# Fitting a nanobody to a FAS1-like dehydratase domain

A phenylalanine on a β-strand, with charged side chains and a short loop nearby, is the most distinctive residue of this site on a bacterial FAS1-like dehydratase domain-containing protein. The binder is a nanobody (VHH). All structures and binding outcomes here come from computation, not measurement.

Target sequence: MPEEEEIKSLITDEHRAVIGVKGAPATIIVTEKDAHRMRDELQDKDPRWADGTGMAPPYVIAAFGGPRRNMPMILPNGLLTQQEWKFSRALKIGEELTAVASVFDIRDRLGGRYGYSVLVTTTTDYFDTEGNHVASALATLTQFDPKSAKKGGGE

Starting nanobody: EVQLVESGGGTVQPGGSLRLSCEVSGTFSVIFIMGWDRQAPGKQRELVATIKGSTYEIYADSVKGRFAISRDKDKNTVYLEMNNLKPEDTAVYYCDVLLRLRRSGEIVESWGQGTQVTVSS

The predicted pose of the binder on its target:
Amino acid sequence: MPEEEEIKSLITDEHRAVIGVKGAPATIIVTEKDAHRMRDELQDKDPRWADGTGMAPPYVIAAFGGPRRNMPMILPNGLLTQQEWKFSRALKIGEELTAVASVFDIRDRLGGRYGYSVLVTTTTDYFDTEGNHVASALATLTQFDPKSAKKGGGE
Amino acid sequence: EVQLVESGGGTVQPGGSLRLSCEVSGTFSVIFIMGWDRQAPGKQRELVATIKGSTYEIYADSVKGRFAISRDKDKNTVYLEMNNLKPEDTAVYYCDVLLRLRRSGEIVESWGQGTQVTVSS
């Protein structure tokens, strides 16, 4: 039966073995230039991180590139469908952060706009040089095959 | 060089409690993540609990409300308080850490040898 084949998961034991495995870390330096640009774009005039304070608002971390993720690509296309941030503190200009990513969850779904899809959620964690957790990002990439996407109903 | 020493495993009746500990020693500058995985016979290794930095705790759904992870930063030790233990919790429990080596500056993940937890009916 073709429908029975379509309901079989494409998520293998090898895919699930990636869950929790940390990818190669990245080093990030918090620069005054990036902090200034982000504050200016958001019109953030809070004196806690005005020029010369040595401080930057926590959202500036979102402007930096993250580390490479060990995210499996199970289907050919992906769309970022969820992103959440948790911030523990403001940033210090010039500080070094270590960023580490891992796959948090892999699950599939049948139905909806894309038909069969695979949701891969990653977490990225940012630490200072003393090992304190500074921020966390959670991102879900919904993977799908355009040829398998559900066609619109005529009726 | 890094060494992990787990302790606190044992045999307990259902509903009982155990406290696991894992002490990390060696030449590292900082520990980013500490945690516990477990593996039961014939099953895949699974995450039980993890602590990121000193305070950000994550638990598997199967242990939420029964297990508590904590870290003593001064002793480089992570603990797992296990309460209301069930036969399904029977497994070898492995300490897992992510740290920066002092000499090379490399960030590495390291695992312990494991400690047996048995919940007998």
């Amino acid at each position: 039966m073709p429908e029975e084949e379509e309901i079989k998961s494409l998520i293998t034991d090898e895919h699930r073995a990636v869950i929790g495995v940390k990818g190669a870390p990245a080093t990030i330096i918090v620069t005054e230039k990036d902090a200034h640009r982000m504050r200016d774009e958001l019109q953030d005039k809070d004196p806690r991180w005005a020029d010369g304070t040595g401080m930057a608002p926590p959202y500036v971390i979102a402007a930096f590139g993250g580390p490479r993720r060990n995210m499996p690509m199970i289907l050919p296309n992906g769309l970022l469908t969820q992103q959440e941030w948790k911030f523990s503190r403001a940033l210090k200009i010039g500080e070094e952060l270590t960023a580490v990513a891992s796959v948090f969850d892999i699950r599939d779904r049948l139905g909806g706009r894309y038909g069969y899809s695979v949701l891969v959620t990653t977490t990225t964690d940012y630490f200072d040089t003393e090992g304190n957790h500074v921020a966390s990002a959670l991102a879900t990439l919904t993977q799908f095959d355009p040829k398998s996407a559900k066609k619109g109903g005529g009726e | 060089e890094v060494q992990l020493v787990e302790s606190g495993g044992g045999t307990v009746q259902p509903g009982g409690s155990l406290r696991l500990s894992c002490e990390v020693s060696g030449t590292f500058s900082v520990i980013f993540i500490m945690g516990w995985d477990r593996q039961a016979p014939g099953k895949q290794r699974e995450l039980v609990a993890t602590i990121k930095g000193s305070t950000y705790e994550i638990y598997a759904d199967s242990v939420k409300g029964r297990f508590a992870i904590s870290r003593d930063k001064d002793k480089n030790t992570v603990y797992l308080e296990m309460n209301n233990l069930k036969p399904e919790d029977t497994a070898v429990y492995y300490c897992d850490v992510l740290l920066r080596l002092r000499r090379s500056g490399e960030i590495v993940e390291s695992w312990g040898q494991g400690t047996q937890v048995t919940v007998s009916s």

Numbering runs sequentially along each chain, without an antibody scheme. The phenylalanine is target F127, contacted at the outset by binder F32, I33 and K52. Each step makes replacements in the template, the best nanobody so far, and is compared with it.

## 1. G53F+L98F

Binder G53 in CDR2 grazes target F127, G131 and H133, while binder L98 in CDR3 rests on target K22 and V100. In terms of binding, G53F+L98F presumably makes the nanobody far inferior to the template, which stays. No reliable pose emerges. Both replacements add a bulky ring close to the target, so crowding is plausible at either position.

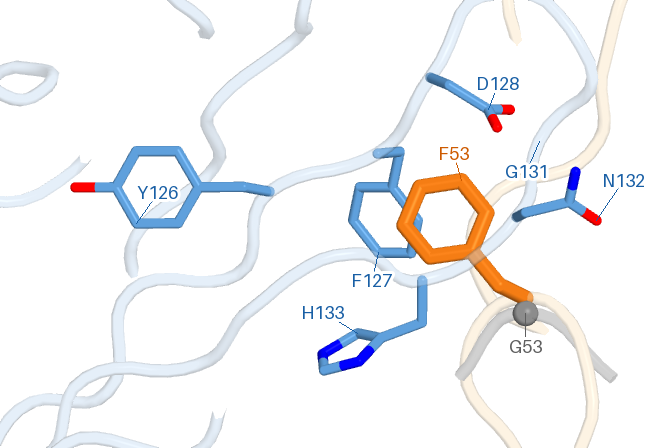
G53F laid onto the template's pose near target F127, G131 and H133, with old side chains gray, new ones orange and target residues blue. These views use one predicted model apiece and draw its polar contacts as dashes; the text follows the consensus of the predictions, so the two can differ.

## 2. F32L+Y56I

Binder F32 in CDR1 lies against target T98, F127 and G131, and binder Y56 in CDR2 against target H133. The predicted binding outcome is a wash, so the template is kept. Binder L32 holds target T98 and F127 but loses G131, binder I56 still meets target H133, and binder Q44 gains contact with target A17. In this combination, aliphatic side chains apparently preserve enough of the packing.

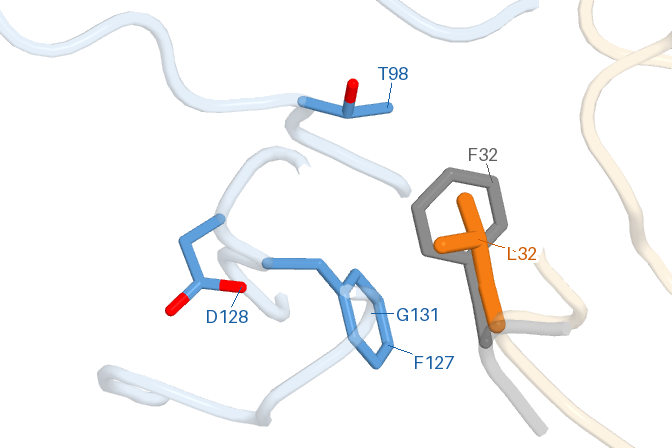
F32L beside target T98, F127 and G131.

## 3. I33Y+Y56I

Binder I33 in CDR1 touches target F127, and binder Y56 touches target H133. With I33Y+Y56I, the modelled complex seems more loosely bound, and the pair is dropped. Its pose is uncertain. Since Y56I was tolerated in step 2, suspicion falls on the larger ring at position 33, though neither replacement is isolated.

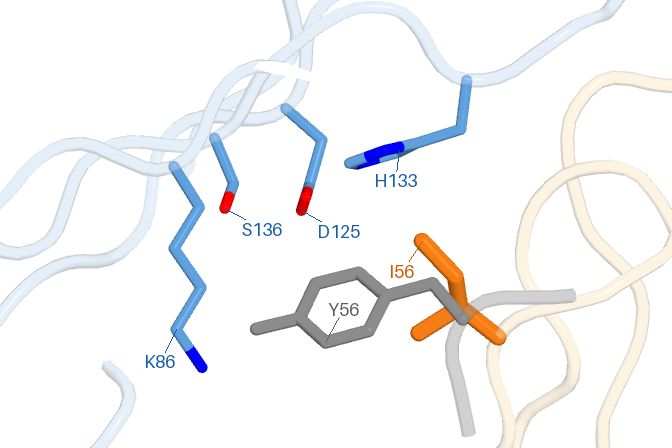
Y56I near target K86, D125 and H133.

## 4. F32L

This step changes only binder F32, the ring covering target T98, F127 and G131. Predicted binding suffers badly, and the template stands. The variant has no trustworthy placement. Leucine may lack the flat surface this patch suits, but the contacts do not explain why it fared so much better alongside Y56I.

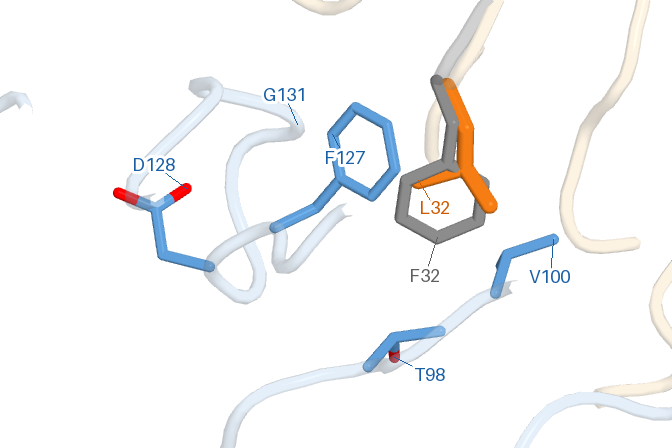
F32L laid onto the template's pose at target T98, F127 and G131.

## 5. K52G+G53E

Binder K52 in CDR2 leans on target D125 and F127 and forms a salt bridge with D125; binder G53 skims target F127, G131 and H133. The pair is expected to make the binder far inferior to the template and is discarded. No dependable pose is found. Removing the lysine and adding a carboxylate probably turns attraction to this acidic region into repulsion.

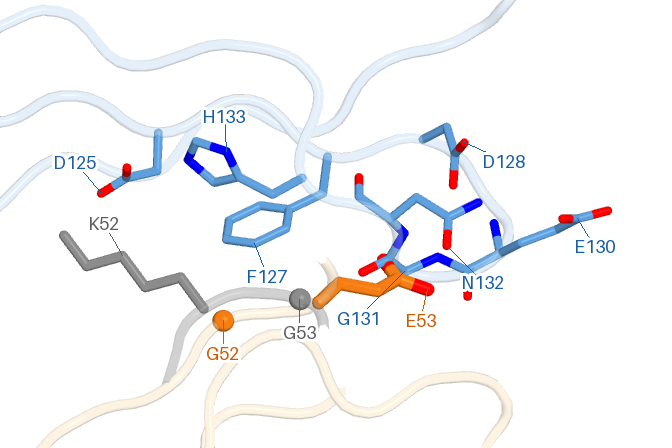
K52G+G53E laid onto the template's pose near target D125, F127 and E130.

## 6. F32Y

A hydroxyl is added to binder F32, whose ring meets target T98, F127 and G131. Against the template, the computed outcome is a heavy loss, and phenylalanine remains. The complex cannot be placed with confidence. Together with F32L alone, this suggests a close fit to phenylalanine's shape, perhaps with no room or partner for a polar tip.

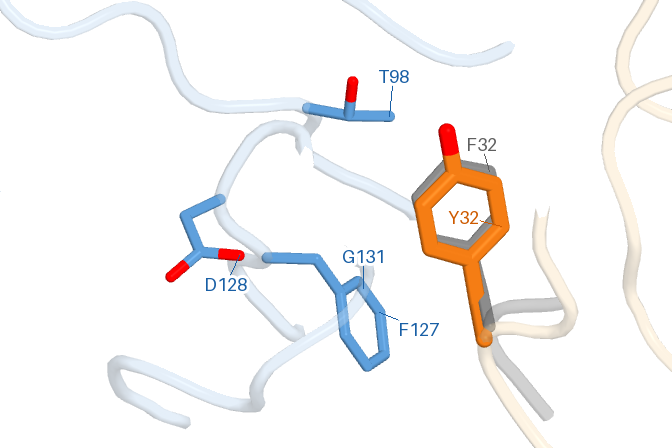
F32Y beside target T98, F127 and G131.

## 7. I33L+Y56W

Binder I33 sits on target F127 and binder Y56 on target H133. With I33L+Y56W, the predicted complex seems less tightly bound, leaving the template unchanged. The binding geometry is unresolved. Leucine moves the side chain's branch point and tryptophan enlarges the ring, and either might disturb the fit.

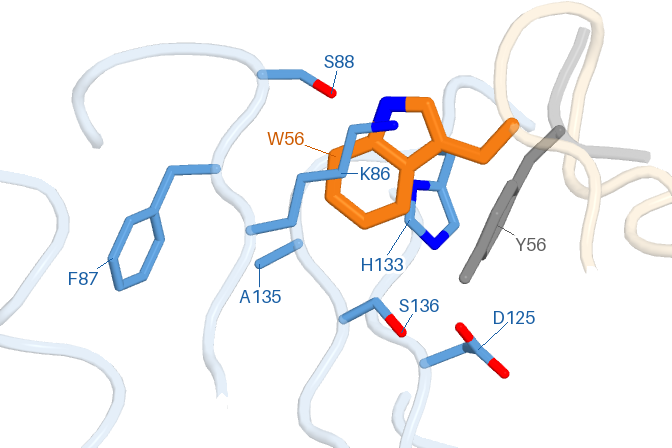
Y56W near target K86, S88 and H133.

## 8. E109D

Binder E109 in CDR3 both lies along target K22 and forms a salt bridge with it. With E109D, predicted binding improves, and this variant becomes the template. Binder D109 keeps the salt bridge but gives up the packing. Aspartate is one methylene shorter and may hold the charge in place with less flexibility to lose on binding.

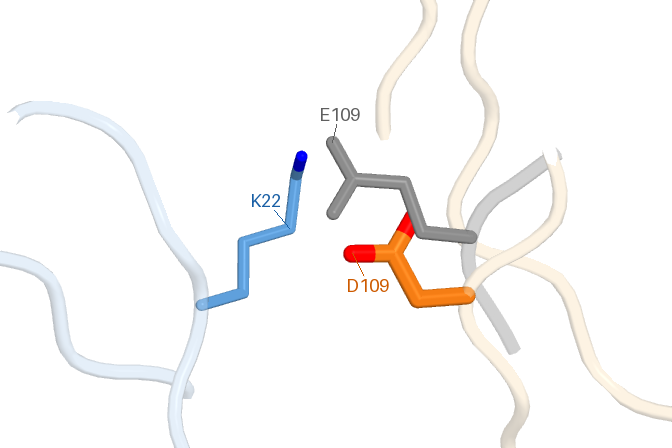
E109D next to target K22.

## 9. F32Y+Y56P

Binder F32 covers target T98, F127 and G131, while binder Y56 contacts target H133. For target binding, F32Y+Y56P presumably leaves the nanobody far behind the template, so neither replacement is kept. No credible pose results. F32Y was already costly alone, and proline may also distort the CDR2 backbone.

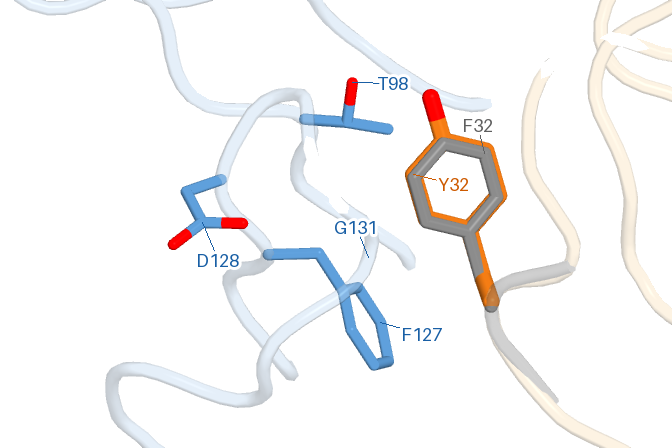
F32Y laid onto the template's pose at target T98, F127 and G131.

## 10. I33V+R100N

In the current template, binder I33 touches target K22 and F127. Binder R100 in CDR3 forms a salt bridge with target E96 and a hydrogen bond with target T98. The modelled outcome is a large loss, and the template stays. Binder V33 retains only target F127 and binder N100 has no consistent partner, although binder Y56 picks up target K86. Both shorter side chains probably lack reach, and asparagine also lacks the charge.

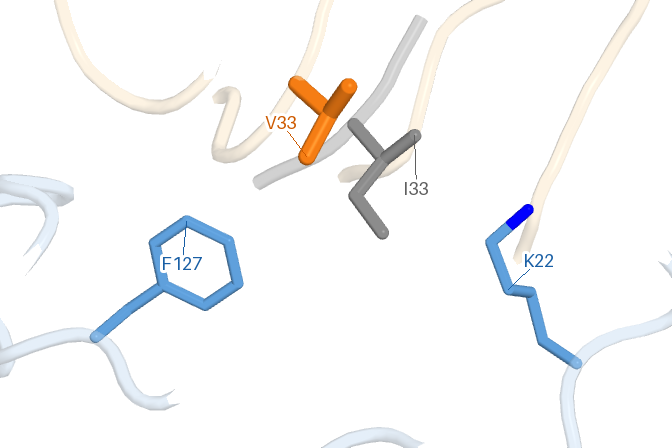
I33V beside target K22 and F127.

## 11. V30A+I58N

Binder V30 in CDR1 rests on target E130, and binder I58 in CDR2 only brushes target F104. With V30A+I58N, the computed complex seems more tightly bound, and both replacements enter the template.

Binder A30 lightly touches target T129, E130 and G131, while binder N58 settles against target F104. Elsewhere, binder L47 meets target I19, binder Y56 hydrogen-bonds to target S88, and binder D61 forms a salt bridge with target R107. This spread suggests a small shift that brings the framework closer, though neither replacement can be credited alone.

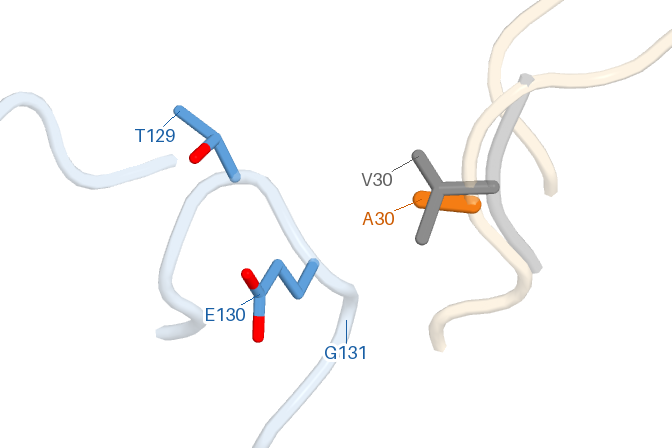
V30A near target T129, E130 and G131.

## 12. N58E+L98I

Binder N58 lies on target F104, and binder L98 on target K22 and V100. Predicted binding suffers severely, so the template is retained. The pose is too uncertain to read. Glutamate brings a charge to a hydrophobic contact, and isoleucine, like phenylalanine in step 1, may not match leucine's fit.

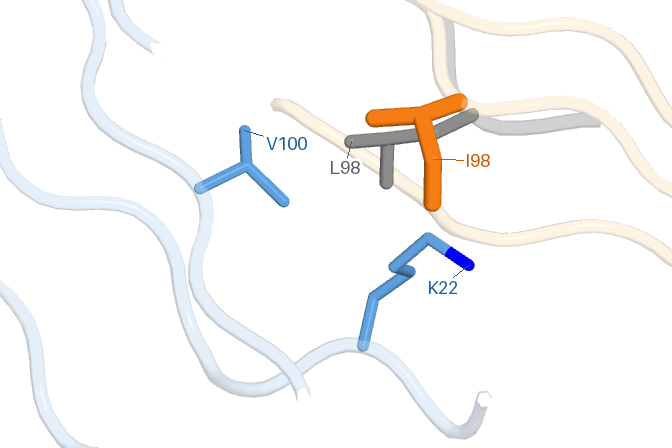
L98I beside target K22 and V100.

## 13. F32W+K52R

Binder F32 contacts target T98, F127 and G131; binder K52 contacts target F127 and pairs with target D125. These replacements are predicted to make the binder far inferior to the template and are set aside. No convincing arrangement appears. Aromatic character and positive charge both survive, so the new shapes are the likely problem, at one position or both.

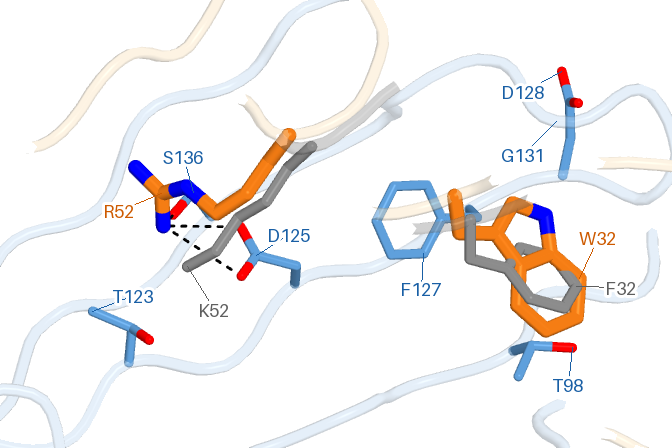
F32W+K52R among target T98, D125, F127 and G131.

## 14. L99A+E106K

Neither binder L99 nor binder E106, both in CDR3, has a lasting contact with the target. Relative to the template, the predicted outcome is a gain, and both are carried forward. The new side chains also lack steady contacts, and binder I107 loses its packing on target T98. The contacts do not explain the gain; a change in loop shape or a better charge match to the acidic target is possible.

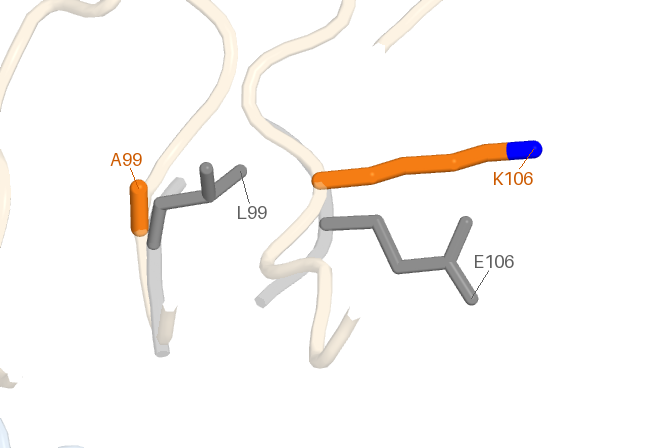
L99A+E106K, with no target residue close enough to be drawn.

## 15. F32V+K52H

Binder F32 sits on target T98, F127 and G131. Binder K52 now touches target H133 as well as F127 and its salt-bridge partner D125. With F32V+K52H, the modelled complex seems far more loosely bound, and the template holds. No secure pose is obtained. Valine covers less surface, and histidine is shorter than lysine and mostly neutral, so both contacts probably weaken.

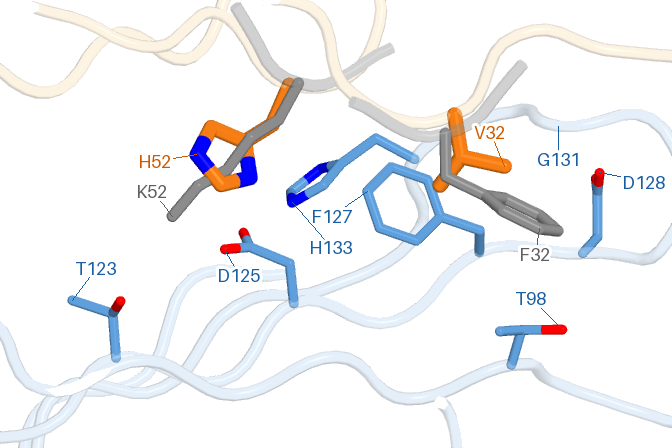
F32V+K52H among target T98, D125, F127 and H133.

## What this target wants

The best design comes from step 14 and carries V30A+I58N+L99A+E106K+E109D. It is predicted to bind far better than the starting nanobody, with a confidently modelled interface.

Final nanobody: EVQLVESGGGTVQPGGSLRLSCEVSGTFSAIFIMGWDRQAPGKQRELVATIKGSTYENYADSVKGRFAISRDKDKNTVYLEMNNLKPEDTAVYYCDVLARLRRSGKIVDSWGQGTQVTVSS

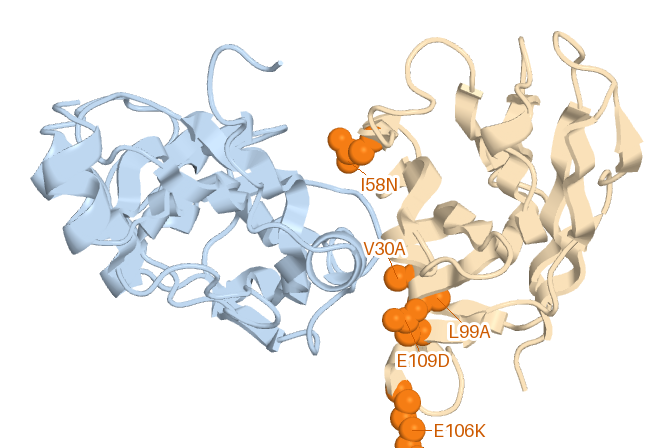
The final complex, with the target pale blue, the binder pale orange and side chains that differ from the start as orange spheres.

The predictions favor surrounding target F127 with phenylalanine at binder 32, isoleucine at 33 and lysine at 52, which also pairs with target D125. Only position 32 has single replacements behind it; support for the other two comes from paired changes.

In CDR3, they favor a short acid at binder 109 for target K22, leucine at 98 against target K22 and V100, and arginine at 100 reaching target T98. At the edges, binder A30 with N58 suits target E130 and F104, and binder Y56 covers target H133. Framework residues Q44, L47 and D61 extend the interface, though D61 sits near the like charge of target D105 as well as its partner, target R107.

The predictions argue against reshaping binder 32, removing the positive charges at 52 and 100, or adding bulk or acid at 53. Even conservative swaps around target F127 fare poorly in most cases, so the periphery and the CDR3 positions without direct contacts look like better places to vary.